# Side-chain preferences of a nanobody at the strand edge of a DUF3168 protein

A tryptophan on an accessible β-strand marks this site on the DUF3168 domain-containing protein of a Verrucomicrobiota bacterium. Nanobody (VHH) designs against it were each compared with the parent, the best design at that point. All structures and outcomes were computed from models of the interface, not measured.

Target sequence: MPETTTSGEQILEAVVAGPDGANRLFTVTGAANVQILASGDPDPVNPTWTFLVGPTLTRGQFYRAIAAASVASQGVSKRGVPSDYTVQINSVEADWDDESERVEVRVELFLSSSRATVNVNQLRYWVTILAQI

Starting nanobody: QVQLQESGGGLVQPGGSLRLSCAASGFTFSDKTMSWVRQAPGEGREWVSYIKRSGDKKYYADSVKGRFTIARDNVKNTLYLLMDSLKSDDTAVYYCARTEHTEIWSWYHLKYDVWGQGTQVTVSS

Modelled complex:
């Protein structure tokens, strides 16, 4: 069974002007390899996956993060005909986590089907982090 | 020696309340995310709740949201689960567990590296 991991992280850092002087801006991209296997039949399910991204920052350094994510890899196994399914991202939240001292991204999906089973194996993420110098 | 010891289980009527406690020893409790996990007879383990090390972030399974409250006391090295509005479906052995630190997780893939012995909660009329 494939391991759940993050992979391929790339970080671009720039110095930017902010309301309180110079700040650091990080753009972080990468993949989250997840294990979502469900039918959402008859009732939808909302799998939630959380992962850490970006550099270690102290509470005093962290200002804000925003994130987006998309489904990058999915498959469908049909159990009957006709069949259909829905996979969507309901929300992507990003905030600094005091335990890891990194930004924590939380992705909630929506998954439903009729006579199908859906797997989602990878999300791709894009995160912008603003921090003090 | 790392240990987790649950207490506070028992028999209660539907609609009743219980408070579970979990005493931790042998590790720095305040550095660890902690969870409650339950197992009903003949069923697999079901995650109930977890709480981050400072106690300011708490998460609940949909089945207990609004009825259960997780809390921790990092001075006394104790984890709590306050259970209100108990239903027969809540009957299970409740385990305190130390959640293994990972860089990616979901409810389906939480890992636990230390378990308590469990405390029985029975909800019956």

Numbering is sequential along each chain rather than by an antibody scheme. Initially, the binder's CDR3 lay against that tryptophan, target W49, and paired with the backbone of target T50 and L52. CDR1 and CDR2 faced the target's acidic D97–E99 stretch.

## 1. T33H/I104K

In the parent, CDR1 T33 hydrogen-bonded to target E99, and CDR3 I104 nestled among target T4, T5, A32, W49 and F51. Predicted affinity fell sharply. The design could not be placed reliably; burying lysine's charge in a largely nonpolar patch was a plausible cause, although the histidine may have contributed.

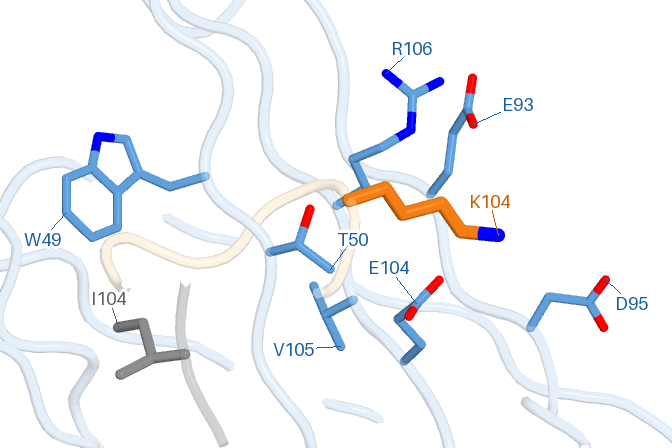
I104K laid onto the parent's pose, with the old side chain gray, the new one orange and target residues, including W49, D95 and E104, blue. Each close-up shows one of several predicted models, with close polar atoms joined by dashes; the text counts only contacts that most of the models share.

## 2. E103R/S106G

CDR3 E103 paired with the backbone of target L52 and formed a salt bridge with target R102, while binder S106 rested against target W49. The substitutions were expected to hurt greatly. No dependable pose emerged. Arginine could repel target R102, and glycine could loosen the paired strand.

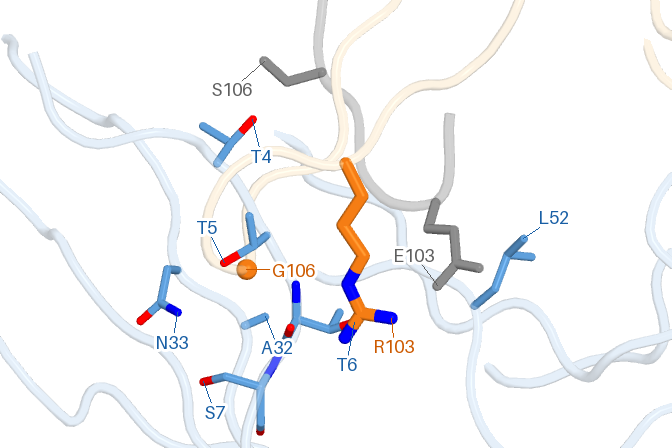
E103R/S106G superimposed on the parent's pose, with target T4, T5, A32 and L52.

## 3. E103N/I104N

Asparagines replaced both the binder's salt-bridge partner for target R102 and the isoleucine against target W49 and F51. Predicted affinity dropped steeply, and the binding geometry was uncertain. Lost charge pairing, lost hydrophobic packing or both could account for this.

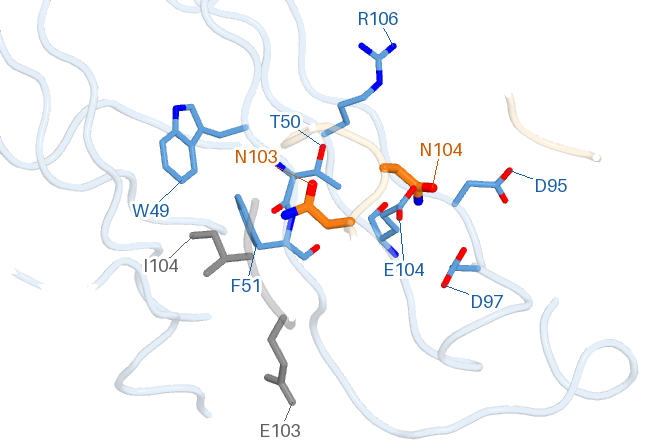
E103N/I104N laid onto the parent's pose, with target W49, T50 and F51.

## 4. W105Y

CDR3 W105 made a backbone hydrogen bond with target T50 and lay across target T50, L52 and E104. With tyrosine there, predicted affinity fell. The model did not settle on a trustworthy pose, so the contacts offered no explanation.

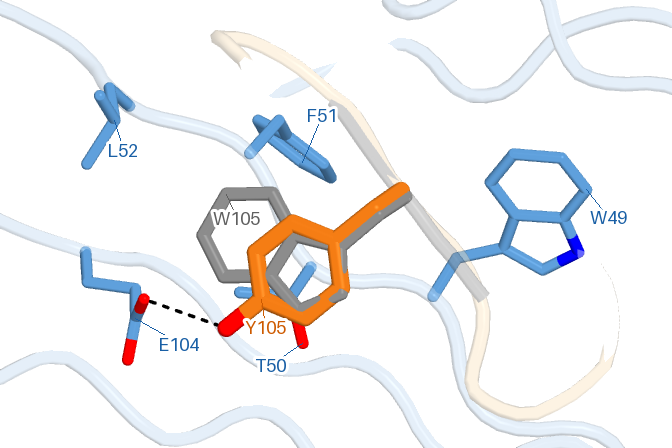
W105Y beside target T50, L52 and E104.

## 5. W105Y/Y108Q

The same tyrosine was combined with a substitution at CDR3 Y108, which only grazed target P47. Predicted affinity rose sharply, and this design became the parent.

Binder Q108 hydrogen-bonded to the backbone of target N46 and T48 and packed against P47, while binder Y105 retained the pairing with target T50. Binder W107 gained backbone pairing with target T48, and binder S54 and H101 reached target D98 and E99, respectively. Only Y108Q distinguished this design from design 4, suggesting that the glutamine's amide secured the end of the paired strand.

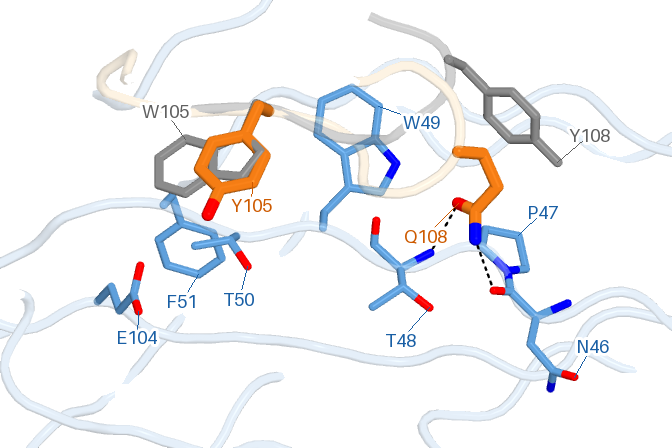
W105Y/Y108Q along target N46, P47, T48 and T50.

## 6. S106G/Q108M

Binder S106 contacted target W49, and binder Q108 held the backbone of target N46 and T48. Replacing both was expected to hurt badly. The resulting pose was unreliable. Methionine cannot reproduce the amide's hydrogen bonds, and glycine adds flexibility; either might have unsettled CDR3.

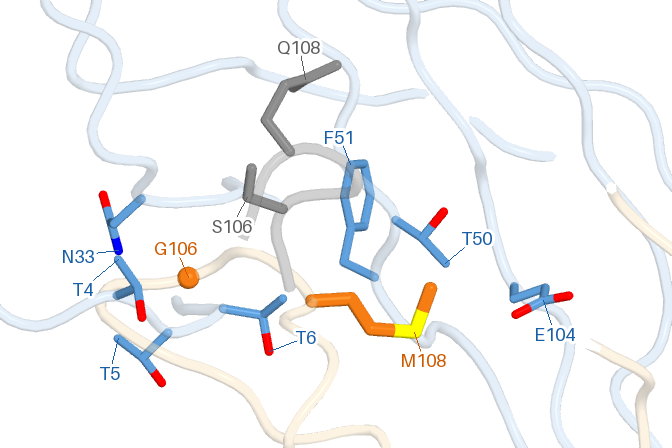
S106G/Q108M overlaid on the parent's pose, with target T4, T5, T50 and F51.

## 7. T33N

This single substitution removed the CDR1 threonine that hydrogen-bonded to target E99. A large fall in predicted affinity followed, with no credible placement of the binder. Polarity alone was apparently insufficient, perhaps because threonine's branched shape positioned its hydroxyl precisely.

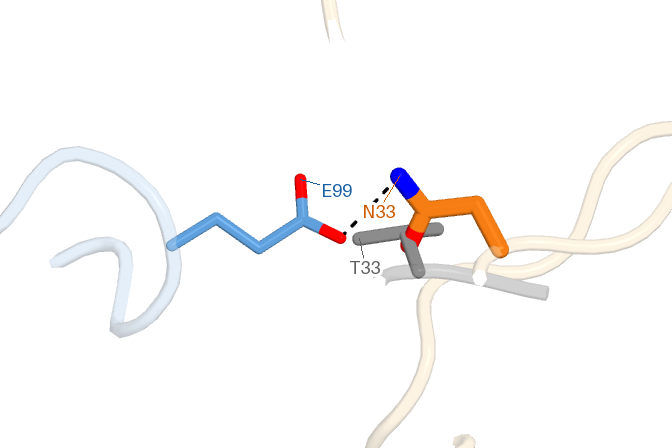
T33N beside target E99.

## 8. S106N/W107E

Both CDR3 residues touched target W49. Binder W107 also paired with target T48, hydrogen-bonded to target T50 and leaned on target R106. The substitutions were expected to help, and both were carried forward.

Binder N106 stayed against target W49, while binder E107 kept the backbone pairing and formed a salt bridge with target R106. Binder Y105 gained a hydrogen bond to target E104, although binder S54 and Q108 lost their respective interactions with target D98 and P47. The new charge pair probably contributed, but neither substitution was tested alone.

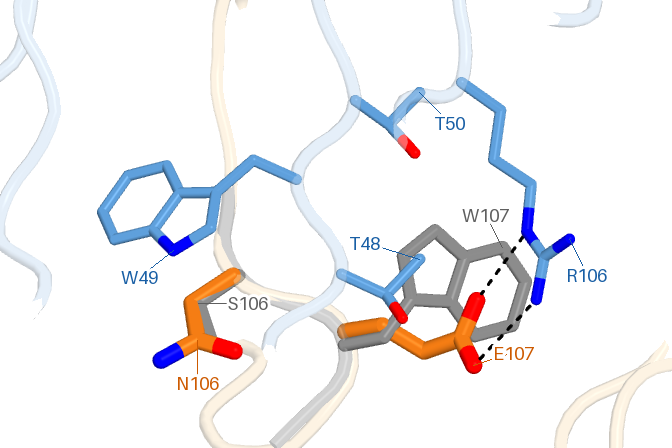
S106N/W107E with target T48, W49, T50 and R106.

## 9. Y105A

Binder Y105 paired with and packed against target T50, and hydrogen-bonded to target E104. Predicted affinity rose on shortening it to alanine, giving a new parent. Only the backbone hydrogen bond remained. In this background the ring seemed dispensable, and accommodating it may have cost more than its contacts returned.

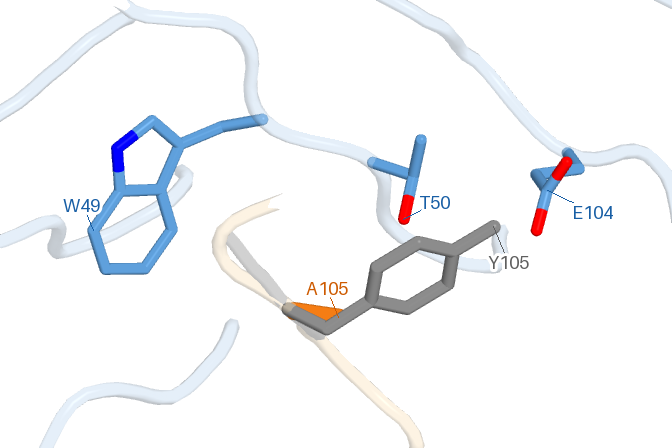
Y105A beside target W49, T50 and E104.

## 10. K57H/Y59V

In CDR2, K57 formed a salt bridge with target D95 and hydrogen-bonded to the backbone of target W96, while binder Y59 lay against target R106. Predicted affinity fell steeply. Both replacements made only glancing contact, despite new hydrogen bonds elsewhere, from CDR3 to target T6 and T48. The shorter side chains probably lacked reach, and histidine would be mostly uncharged.

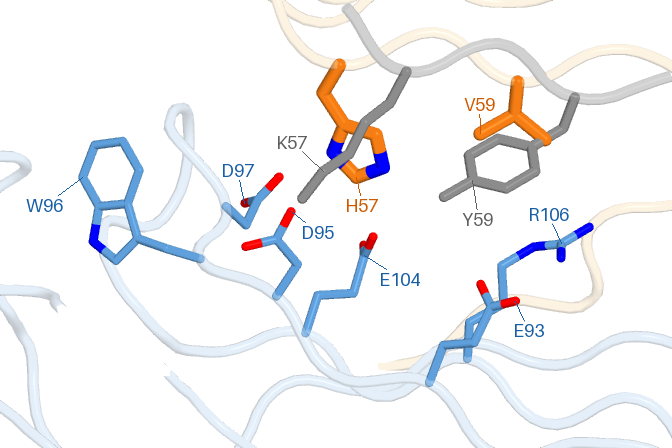
K57H/Y59V with target D95, W96, D97 and R106.

## 11. H101K/E103Y

CDR3 H101 hydrogen-bonded to target D97 and touched target E99 and S100; binder E103 engaged target L52 and R102. This pair was expected to hurt severely, and its pose remained unresolved. As in designs 2 and 3, the glutamate's lost charge was a possible cause, confounded by a second substitution.

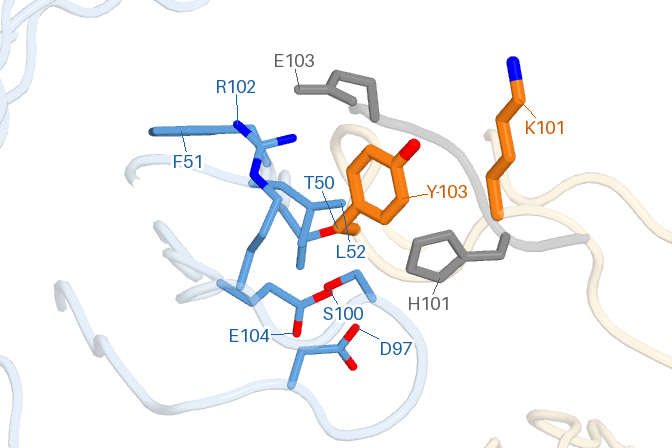
H101K/E103Y laid onto the parent's pose, with target L52, D97, S100 and R102.

## 12. D31R/K57N

CDR1 D31 merely brushed target E99, whereas CDR2 K57 held target D95 and W96. Predicted affinity declined. Binder R31 remained peripheral, N57 scarcely reached the lysine's partners, and binder Q108 shifted its hydrogen bond from the backbone of target N46 to that of T48. Loss of the salt bridge seemed the likeliest reason.

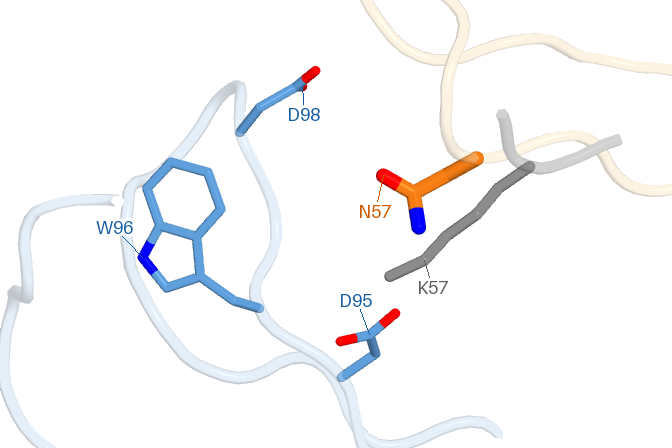
K57N near target D95, W96 and D98.

## 13. T33S/R53H

Binder T33 hydrogen-bonded to target E99, while CDR2 R53 lay along target D98 and E99 and bonded to the former's backbone. Predicted affinity fell far below the parent's, and no convincing pose was found. Serine lacks threonine's methyl group and histidine lacks arginine's reach, so either could have disturbed the fit to the acidic loop.

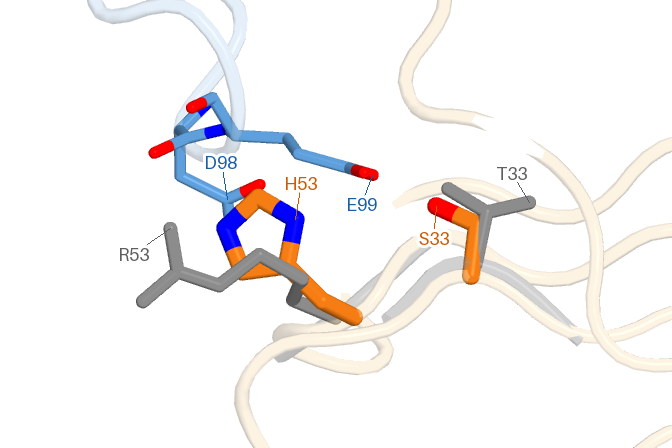
T33S/R53H superimposed on the parent's pose, with target D98 and E99.

## 14. H101P/A105Y

Binder H101 contacted target D97, E99 and S100, while binder A105 simply paired with target T50. The combination was expected to hurt. Proline made no stable contact, while tyrosine regained its interactions with target T50 and E104, and binder R53 added a salt bridge to target D98. Reversing design 9 probably carried a cost, to which losing the histidine may have added.

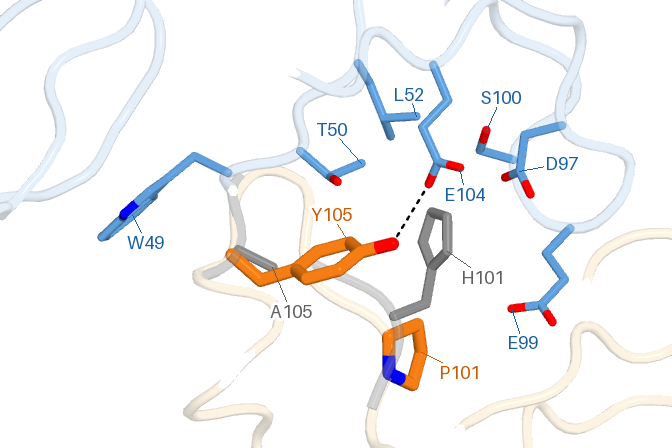
H101P/A105Y with target T50, D97, E99 and E104.

## 15. D31S/Y59W

Binder D31 sat at the fringe of target E99, and binder Y59 rested on target R106. Predicted affinity was essentially unchanged, so the parent was retained. Serine stayed marginal, tryptophan preserved the packing, and binder R53 exchanged its hydrogen bond to target D98 for a salt bridge. Either aromatic ring apparently suited the target's arginine.

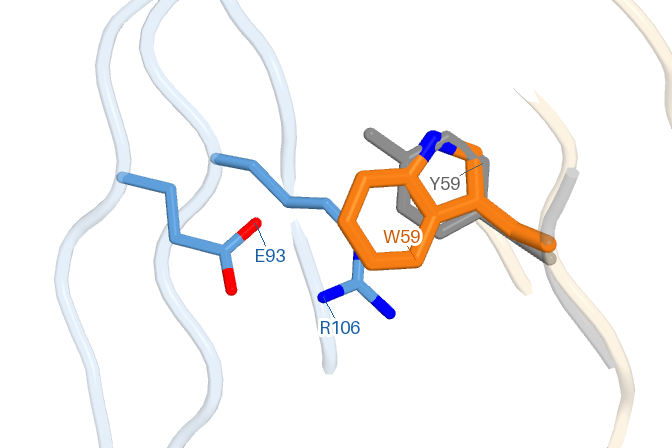
Y59W beside target E93 and R106.

## 16. I104M/A105Y

Binder I104 occupied the patch around target W49 and F51, next to the pairing of binder A105 with target T50. Predicted affinity fell. Methionine kept the isoleucine's contacts and also reached target V34, while tyrosine again bonded to target E104. Since tyrosine had already ranked below alanine, methionine's own effect remained unclear.

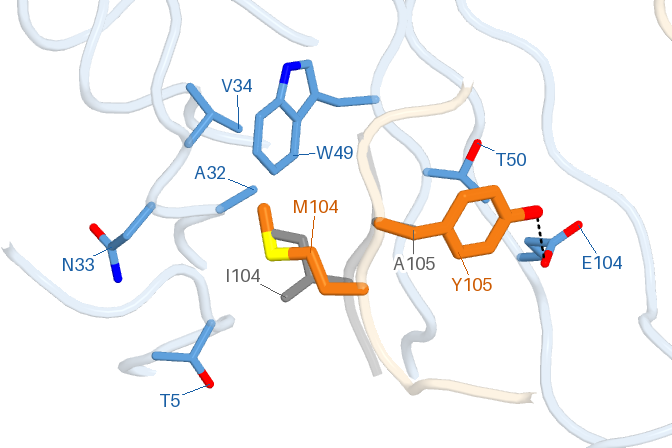
I104M/A105Y with target A32, V34, W49, T50 and E104.

## 17. S54K/T102Y

CDR2 S54 and CDR3 T102 only skimmed target D98 and L52, respectively. Together the substitutions were expected neither to help nor to hurt, and the parent stood. Binder Y102 packed against target T50 and hydrogen-bonded to target E104. Binder K54 met target D98 but approached the like-charged target R59, and binder D62 neared target E108. Repulsion may have offset the added contacts.

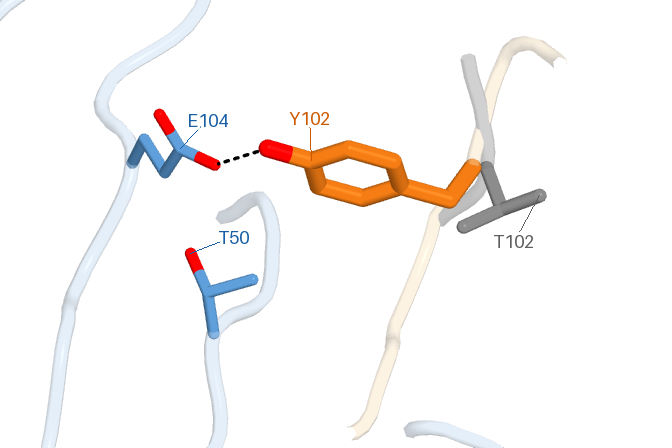
T102Y beside target T50 and E104.

## The best design and the target's preferences

Design 9 ranked best overall. It carried W105A/S106N/W107E/Y108Q, with a confidently modelled interface and predicted affinity far above that of the start.

Final nanobody: QVQLQESGGGLVQPGGSLRLSCAASGFTFSDKTMSWVRQAPGEGREWVSYIKRSGDKKYYADSVKGRFTIARDNVKNTLYLLMDSLKSDDTAVYYCARTEHTEIANEQHLKYDVWGQGTQVTVSS

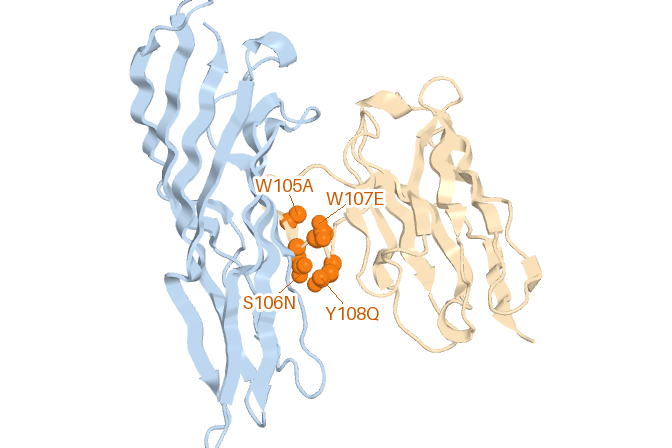
The final complex, with the target pale blue, the binder pale orange and the side chains that differ from the start as orange spheres.

The predictions favored a CDR3 whose backbone at 103, 105 and 107 paired with target L52, T50 and T48. Along this binder strand, they favored glutamates at 103 and 107 facing target R102 and R106, a hydrophobic residue at 104 against target W49 and F51, alanine over tyrosine at 105, and glutamine at 108 reaching the target's backbone. Asparagine was accommodated at binder position 106.

Around the target's acidic stretch, the preferred binder kept T33 and H101 for hydrogen bonding and the basic K52, R53 and K57, although K52 was never varied. An aromatic ring at binder position 59 suited target R106.

The predictions argued against replacing binder T33, removing the charge at 57 or 103, placing a polar residue at 104, or introducing glycine at 106. Apart from T33N, these warnings rested on paired substitutions, leaving each residue's share uncertain.